Target, an MmcQ/YjbR family DNA-binding protein from Actinomycetes: MLQISEVDRLAAALAGVRRSTTDGLAQWRYHGRLVARQIDGTTLVIRADFDYRDWLLRQFPDTFSVPARYAKHMMVIADLTNGDAGAIEDALEAAWQLQRSAD

Starting nanobody (VHH), numbered sequentially along the chain: QGQLVESGGGLVQPGGSLRLSCADAGDIASRRSRAWYRQAPGKERELVARITPDGSADYADFVKGRFTISRDNAKSTLYLQMNSLKPEDTAMYYCARLFLYPPPYEGLAYWGQGTRVTVSA

Computed backbone of the complex, before any changes:
Amino acid sequence: MLQISEVDRLAAALAGVRRSTTDGLAQWRYHGRLVARQIDGTTLVIRADFDYRDWLLRQFPDTFSVPARYAKHMMVIADLTNGDAGAIEDALEAAWQLQRSAD
Amino acid sequence: QGQLVESGGGLVQPGGSLRLSCADAGDIASRRSRAWYRQAPGKERELVARITPDGSADYADFVKGRFTISRDNAKSTLYLQMNSLKPEDTAMYYCARLFLYPPPYEGLAYWGQGTRVTVSA
């Protein structure tokens, strides 16, 4: 189980990532590009390219999901309550690397 | 932070030794497997050595006992002791922070700018 405060600490270790809040929900961006954002108290959207997202869904089906509205976007949903904390940590770092590569 | 900084490279004669160092971010680095990769001109980057958080190490076959990987978790520093160096060891050497669950394809390790090792007669 991950708390949002733990997600904050993980994101703060990623160079150039800035936190902001919209309607009480946190989001983390690198140079204006989304790394992750909170959907509710226990759920994140995390940027993920399609190959990595497919691998995450296969390996961690209880942690990650993709609702229909995100199918064509490079994002994945993570469950902070029941999900694998290490897989979510890896996904956050991968999202940061993805946004860094766009520079 | 997240920036990896490799150092310790240089020019050395065959049979010589070098010790490479790599500084990384504190708590993140200490919880991860870490590795040394190398890339010679025109070749793909290849694994040299890998070490787990608890100190278990694996080596590429070409190392043949000549290199030793080690880590100091308190200083978040990774080392590669390179002995009996050969001209074919000439390459750019990179340290990497590995994912806890790396996928089978490339591109998801984080690594630095590298340090150059040149072994020439």

The structures and binding effects described here, however plausible, are computed rather than measured.

## Trial 1: Tyr101Lys

Against the parent sequence, here the starting design, the Tyr101Lys variant is predicted to bind far more weakly. In the binder's CDR3 loop, Tyr101 rests against target Phe60, Asp84, Gly86 and Ala87, hydrogen-bonding to Asp84 and, through its backbone, to Asp90. With lysine, the binder cannot be placed reliably. A positive charge near those aspartates seems a poor substitute for a flat ring.

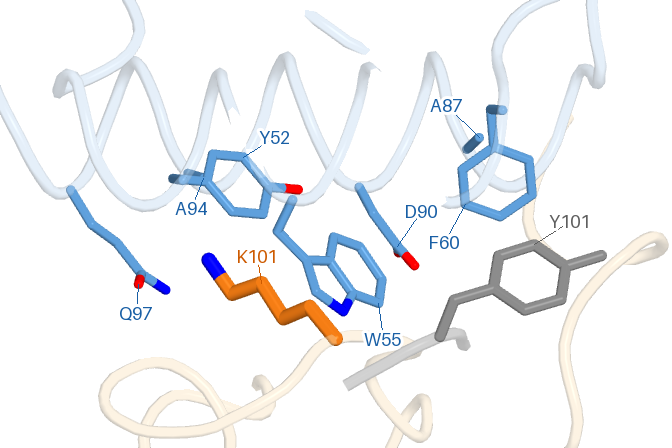
Tyr101Lys, with the old side chain gray, the new one orange, and target residues including Phe60, Ala87 and Asp90 blue. Here and below, any dashes link polar atoms that lie close in one sampled model; only those that persist from model to model count as bonds in the text.

## Trial 2: Leu100Phe

With Leu100Phe, predicted binding suffers badly. Leu100, in CDR3, lies against target Gly86 and Asp90, and its backbone hydrogen-bonds to Asp90. The variant has no dependable binding position. Glycine lets a partner approach the target helix closely, and a rigid ring may prevent that approach.

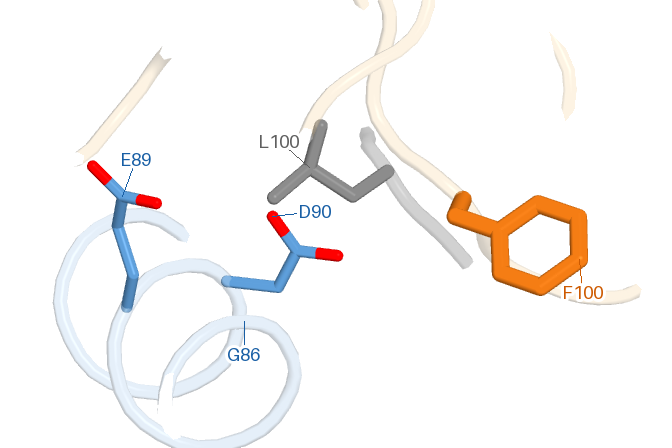
Leu100Phe beside target Gly86, Glu89 and Asp90.

## Trial 3: Leu100Trp

In the Leu100Trp variant, the binder's modelled hold on the target is much weaker. Leucine's fit against target Gly86 and Asp90 again gives way to an uncertain placement. Both replacements are hydrophobic, which suggests that size or shape is the obstacle.

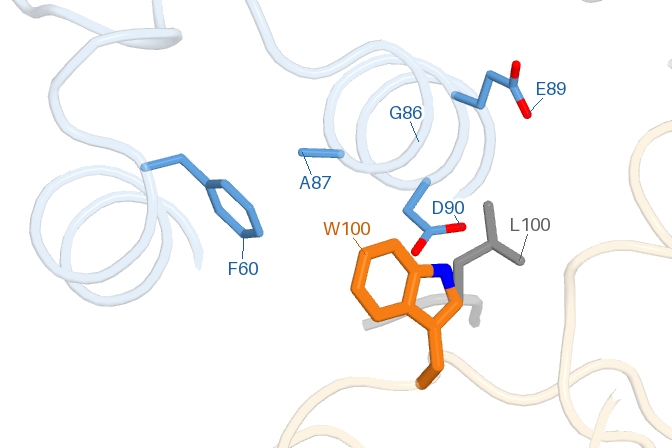
Leu100Trp among target Phe60, Gly86, Ala87, Glu89 and Asp90.

## Trial 4: Pro103Ile

Pro103Ile makes little difference to predicted binding, and the swap is not kept. Pro103, in CDR3, touches target Tyr52 and Trp55, while isoleucine touches only Trp55. Proline's constraint on the loop appears dispensable here.

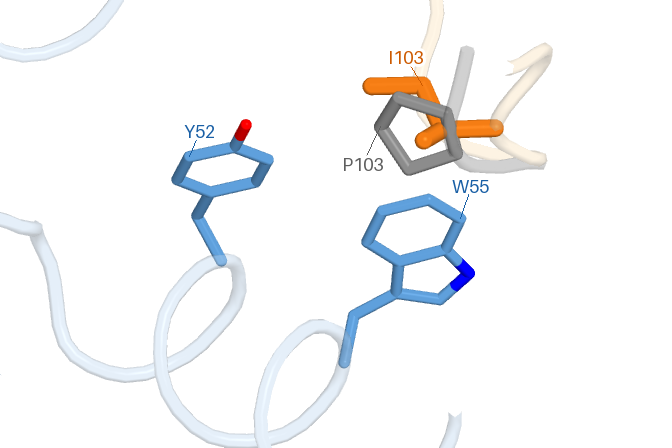
Pro103Ile next to target Tyr52 and Trp55.

## Trial 5: Phe99Asn

For Phe99Asn, computed affinity is far lower than that of the parent sequence. Phe99, in CDR3, lies along the target helix over Asp90, Glu93 and Ala94. Asparagine yields no trustworthy complex. Although two of those target residues are acidic, their carbon atoms and the alanine probably form a patch better covered by a broad nonpolar ring.

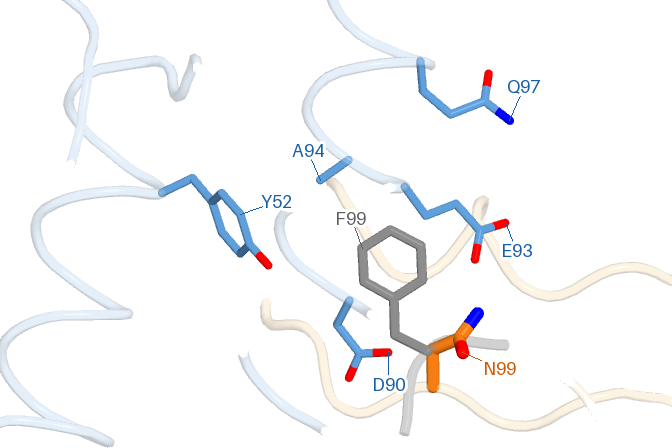
Phe99Asn with target Tyr52, Asp90, Glu93, Ala94 and Gln97.

## Trial 6: Arg97Lys

Versus the parent sequence, Arg97Lys is expected to bind far worse. Arg97, at the base of CDR3, forms a salt bridge with target Glu93. Lysine keeps the charge, yet the binder's position becomes doubtful. The pairing may depend on arginine's longer reach and its flat, hydrogen-bonding guanidinium group.

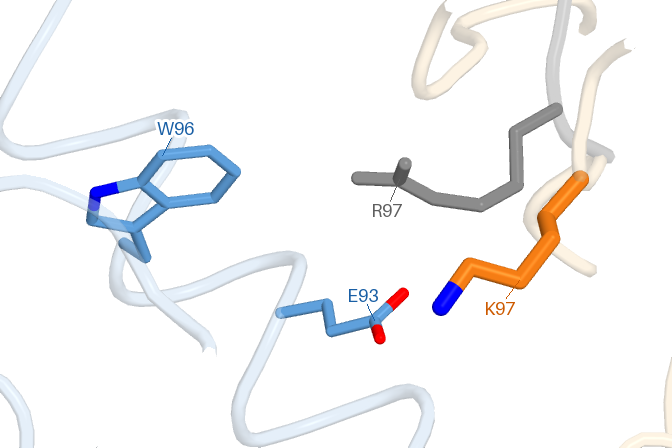
Arg97Lys near target Glu93 and Trp96.

## Trial 7: Phe99His

The Phe99His variant is predicted to bind much more weakly than the parent sequence. No reliable arrangement replaces phenylalanine's contacts with target Asp90, Glu93 and Ala94. Histidine is aromatic but, like asparagine, smaller and more polar, so a ring alone seems insufficient.

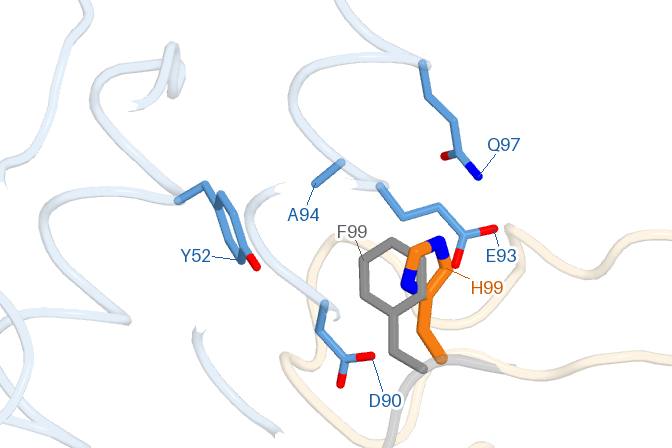
Phe99His with target Tyr52, Asp90, Glu93, Ala94 and Gln97.

## Trial 8: Tyr105Phe

With Tyr105Phe, predicted binding is essentially unaffected, and the parent sequence stands. Tyr105, in CDR3, contacts target Asp51 and Tyr52 and hydrogen-bonds to the Tyr52 backbone. Phenylalanine loses that bond, keeps both neighbors and adds target Trp55. Either the hydroxyl contributes little or the new contact offsets its loss.

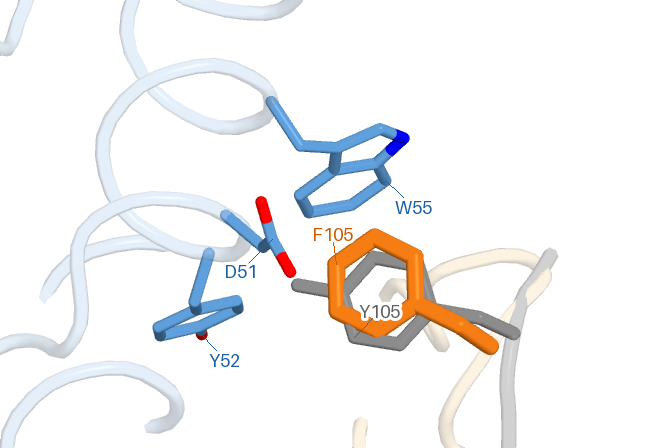
Tyr105Phe beside target Asp51, Tyr52 and Trp55.

## Trial 9: Pro103Asp

In the Pro103Asp variant, the binder's computed hold is about unchanged, so proline stays. Aspartate still meets target Tyr52 and Trp55, while binder Tyr105 loses both its packing and its hydrogen bond with Tyr52. Tolerance of a charge, and of those losses, suggests a forgiving part of the interface.

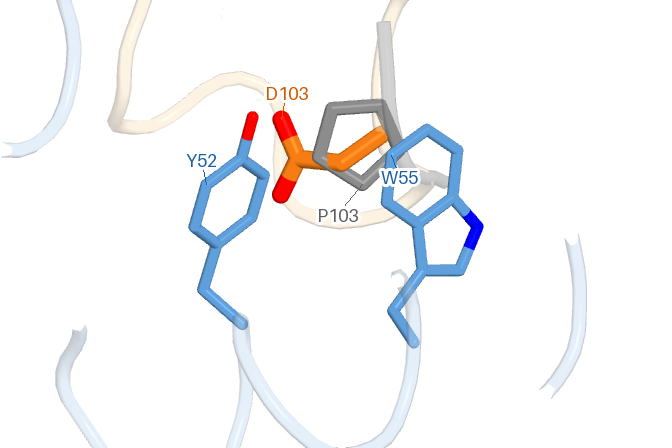
Pro103Asp next to target Tyr52 and Trp55.

## Trial 10: Ala109Lys

Ala109Lys leaves predicted binding much the same and is not adopted. At this CDR3 position, alanine and lysine both only graze target Gln97, so the side chain probably has little to do. Elsewhere, binder Arg32 gains a hydrogen bond to the backbone of target Glu89, without evident benefit.

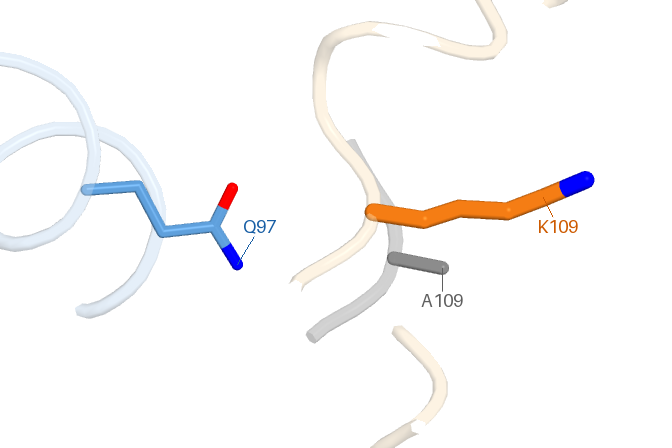
Ala109Lys near target Gln97.

## Trial 11: Tyr110Thr

For Tyr110Thr, computed affinity is higher, and the swap enters the parent sequence. Tyr110, at the end of CDR3, leans on target Trp96. Threonine instead hydrogen-bonds to target Glu93 and Gln97, while the binder's framework residue Gln3 comes against Trp96. A short side chain with a hydroxyl seems to suit these polar partners, and removing the ring may make room for Gln3.

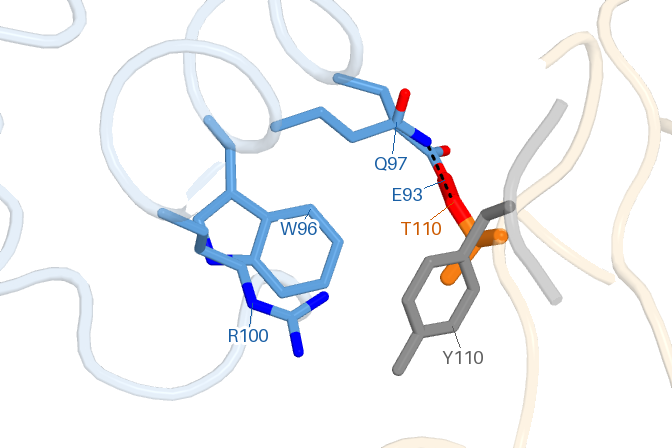
Tyr110Thr among target Glu93, Trp96, Gln97 and Arg100.

## Trial 12: Arg31His

Versus the parent sequence, Arg31His is predicted to bind better, and it is carried forward with Thr110. In CDR1, Arg31 forms a salt bridge with target Glu89. Histidine rests against that glutamate and hydrogen-bonds to it, while binder Arg32 picks up a salt bridge to Glu89, a pairing also present in the starting design. The swap may relieve competition between adjacent arginines for one carboxylate.

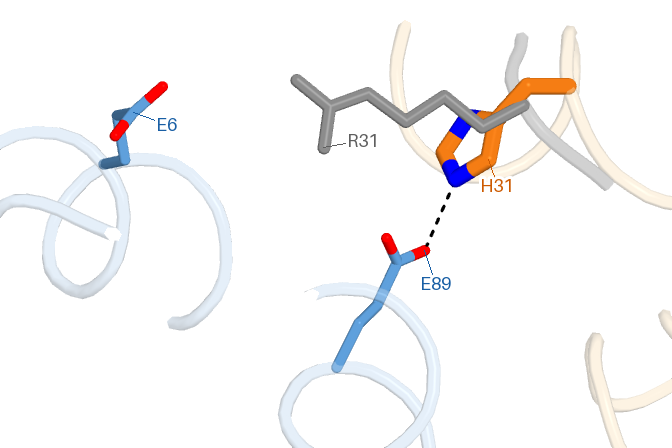
Arg31His with target Glu6 and Glu89.

## Trial 13: Leu100Phe

Made on the updated parent sequence, the Leu100Phe variant is predicted to bind far more weakly. Leucine here touches target Gly86 and keeps its backbone bond to target Asp90, whereas phenylalanine leaves the complex uncertain. The gains at binder positions 31 and 110 apparently do not compensate for a ring here.

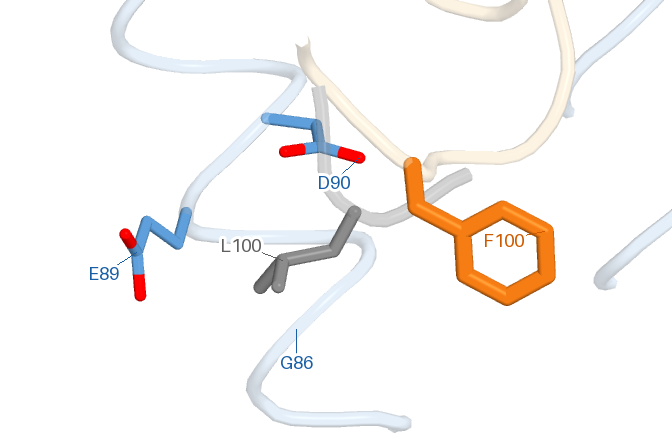
Leu100Phe laid onto the parent's pose, with target Gly86, Glu89 and Asp90.

## Trial 14: Leu100His

With Leu100His, modelled binding falls sharply. Where leucine meets target Gly86 and Asp90, histidine gives no convincing placement. Rings of differing size and polarity all fare badly here, pointing to a preference for leucine's branched aliphatic shape.

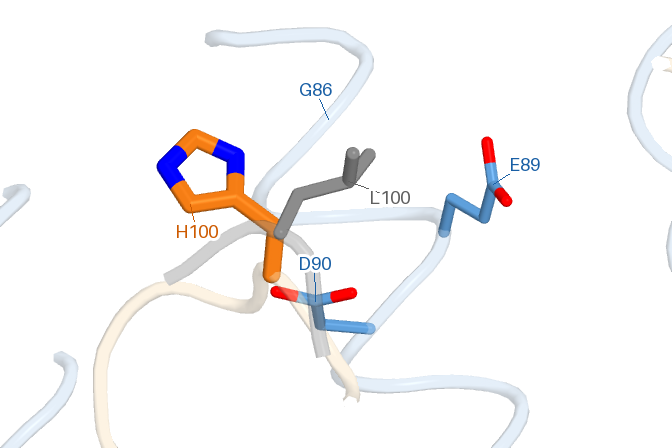
Leu100His superimposed on the parent's pose, with target Gly86, Glu89 and Asp90.

## Trial 15: Thr110Arg

In the Thr110Arg variant, the binder's predicted hold is far weaker. Threonine hydrogen-bonds to target Glu93 and Gln97 and by now also touches Trp96, but arginine only brushes Gln97. The binder shifts, and its Ile28 leaves target Ala13. New contacts from binder Arg32, Arg97 and Tyr105 to target Glu93, Trp96 and Asp51, respectively, do not make up the loss. Arginine is probably too long to reproduce threonine's close bonds, despite a charge that complements Glu93.

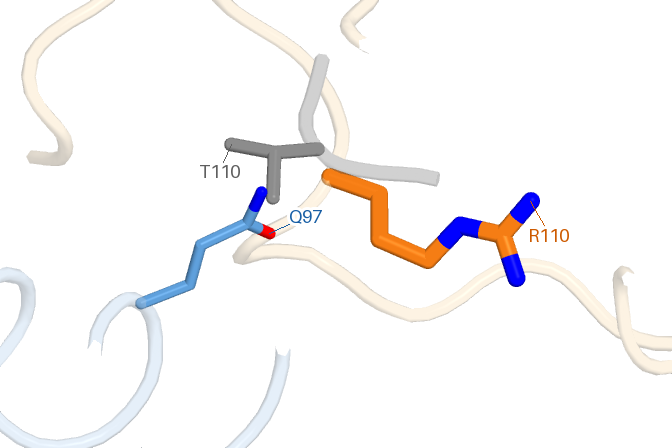
Thr110Arg near target Gln97, with the old binder laid onto the new pose.

## Trial 16: Tyr101Glu

Tyr101Glu makes the binder's expected binding much worse. Tyrosine's contacts around target Phe60 and its hydrogen bonds to target Asp84 and Asp90 give way to an unreliable placement. Like lysine, glutamate replaces a ring with a flexible charged chain, and the nearby aspartates may also repel it.

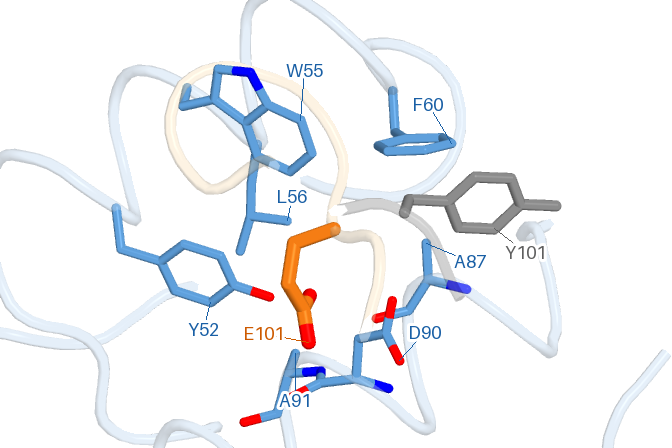
Tyr101Glu laid onto the parent's pose, with target residues including Trp55, Phe60, Ala87 and Asp90.

## Trial 17: Tyr101His

For Tyr101His, predicted affinity is higher than that of the parent sequence, and the swap is kept. Histidine preserves the contacts with target Phe60, Gly86 and Ala87 and the backbone bond to Asp90. It still hydrogen-bonds to target Asp84 but no longer presses against it, and binder Arg32 gains packing against target Glu89. Unlike lysine or glutamate, histidine offers a ring that can hydrogen-bond. Its smaller size may ease the fit, though the contacts do not clearly explain its advantage over tyrosine.

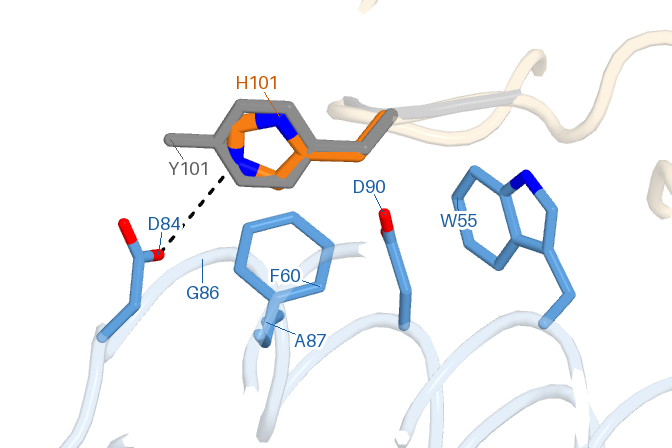
Tyr101His among target Trp55, Phe60, Asp84, Gly86, Ala87 and Asp90.

## The resulting design

The best design carries Arg31His, Tyr101His and Tyr110Thr. It is predicted to bind far better than the starting nanobody, with a confidently modelled interface.

Final sequence: QGQLVESGGGLVQPGGSLRLSCADAGDIASHRSRAWYRQAPGKERELVARITPDGSADYADFVKGRFTISRDNAKSTLYLQMNSLKPEDTAMYYCARLFLHPPPYEGLATWGQGTRVTVSA

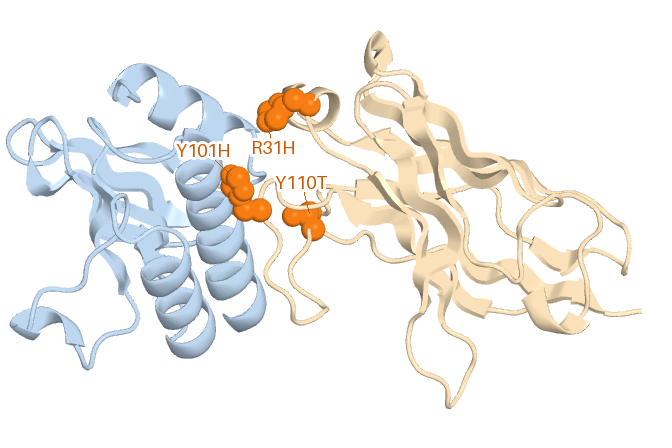
The whole final complex, with the target pale blue, the binder pale orange, and the side chains that differ from the start as orange spheres.

## What this target wants

The predictions favor a binder that follows the acidic target helix from Gly86 to Gln97 with closely fitted side chains. In CDR3, that means arginine at 97 to pair with target Glu93, a nonpolar phenyl ring at 99, and leucine at 100 against target Gly86. Binder position 101 favors a ring that can hydrogen-bond to target Asp84, with histidine ahead of tyrosine. At 110, small, polar threonine links target Glu93 and Gln97. In CDR1, His31 and Arg32 share target Glu89.

Binder positions 103 and 105, facing target Tyr52 and Trp55, tolerate the swaps tried without predicted gain, as does 109. The predictions argue against rings at binder position 100, smaller polar residues at 99, flexible charged chains at 101, lysine at 97 and arginine at 110. Even on this acidic surface, they favor shape and hydrogen-bond geometry over positive charge alone.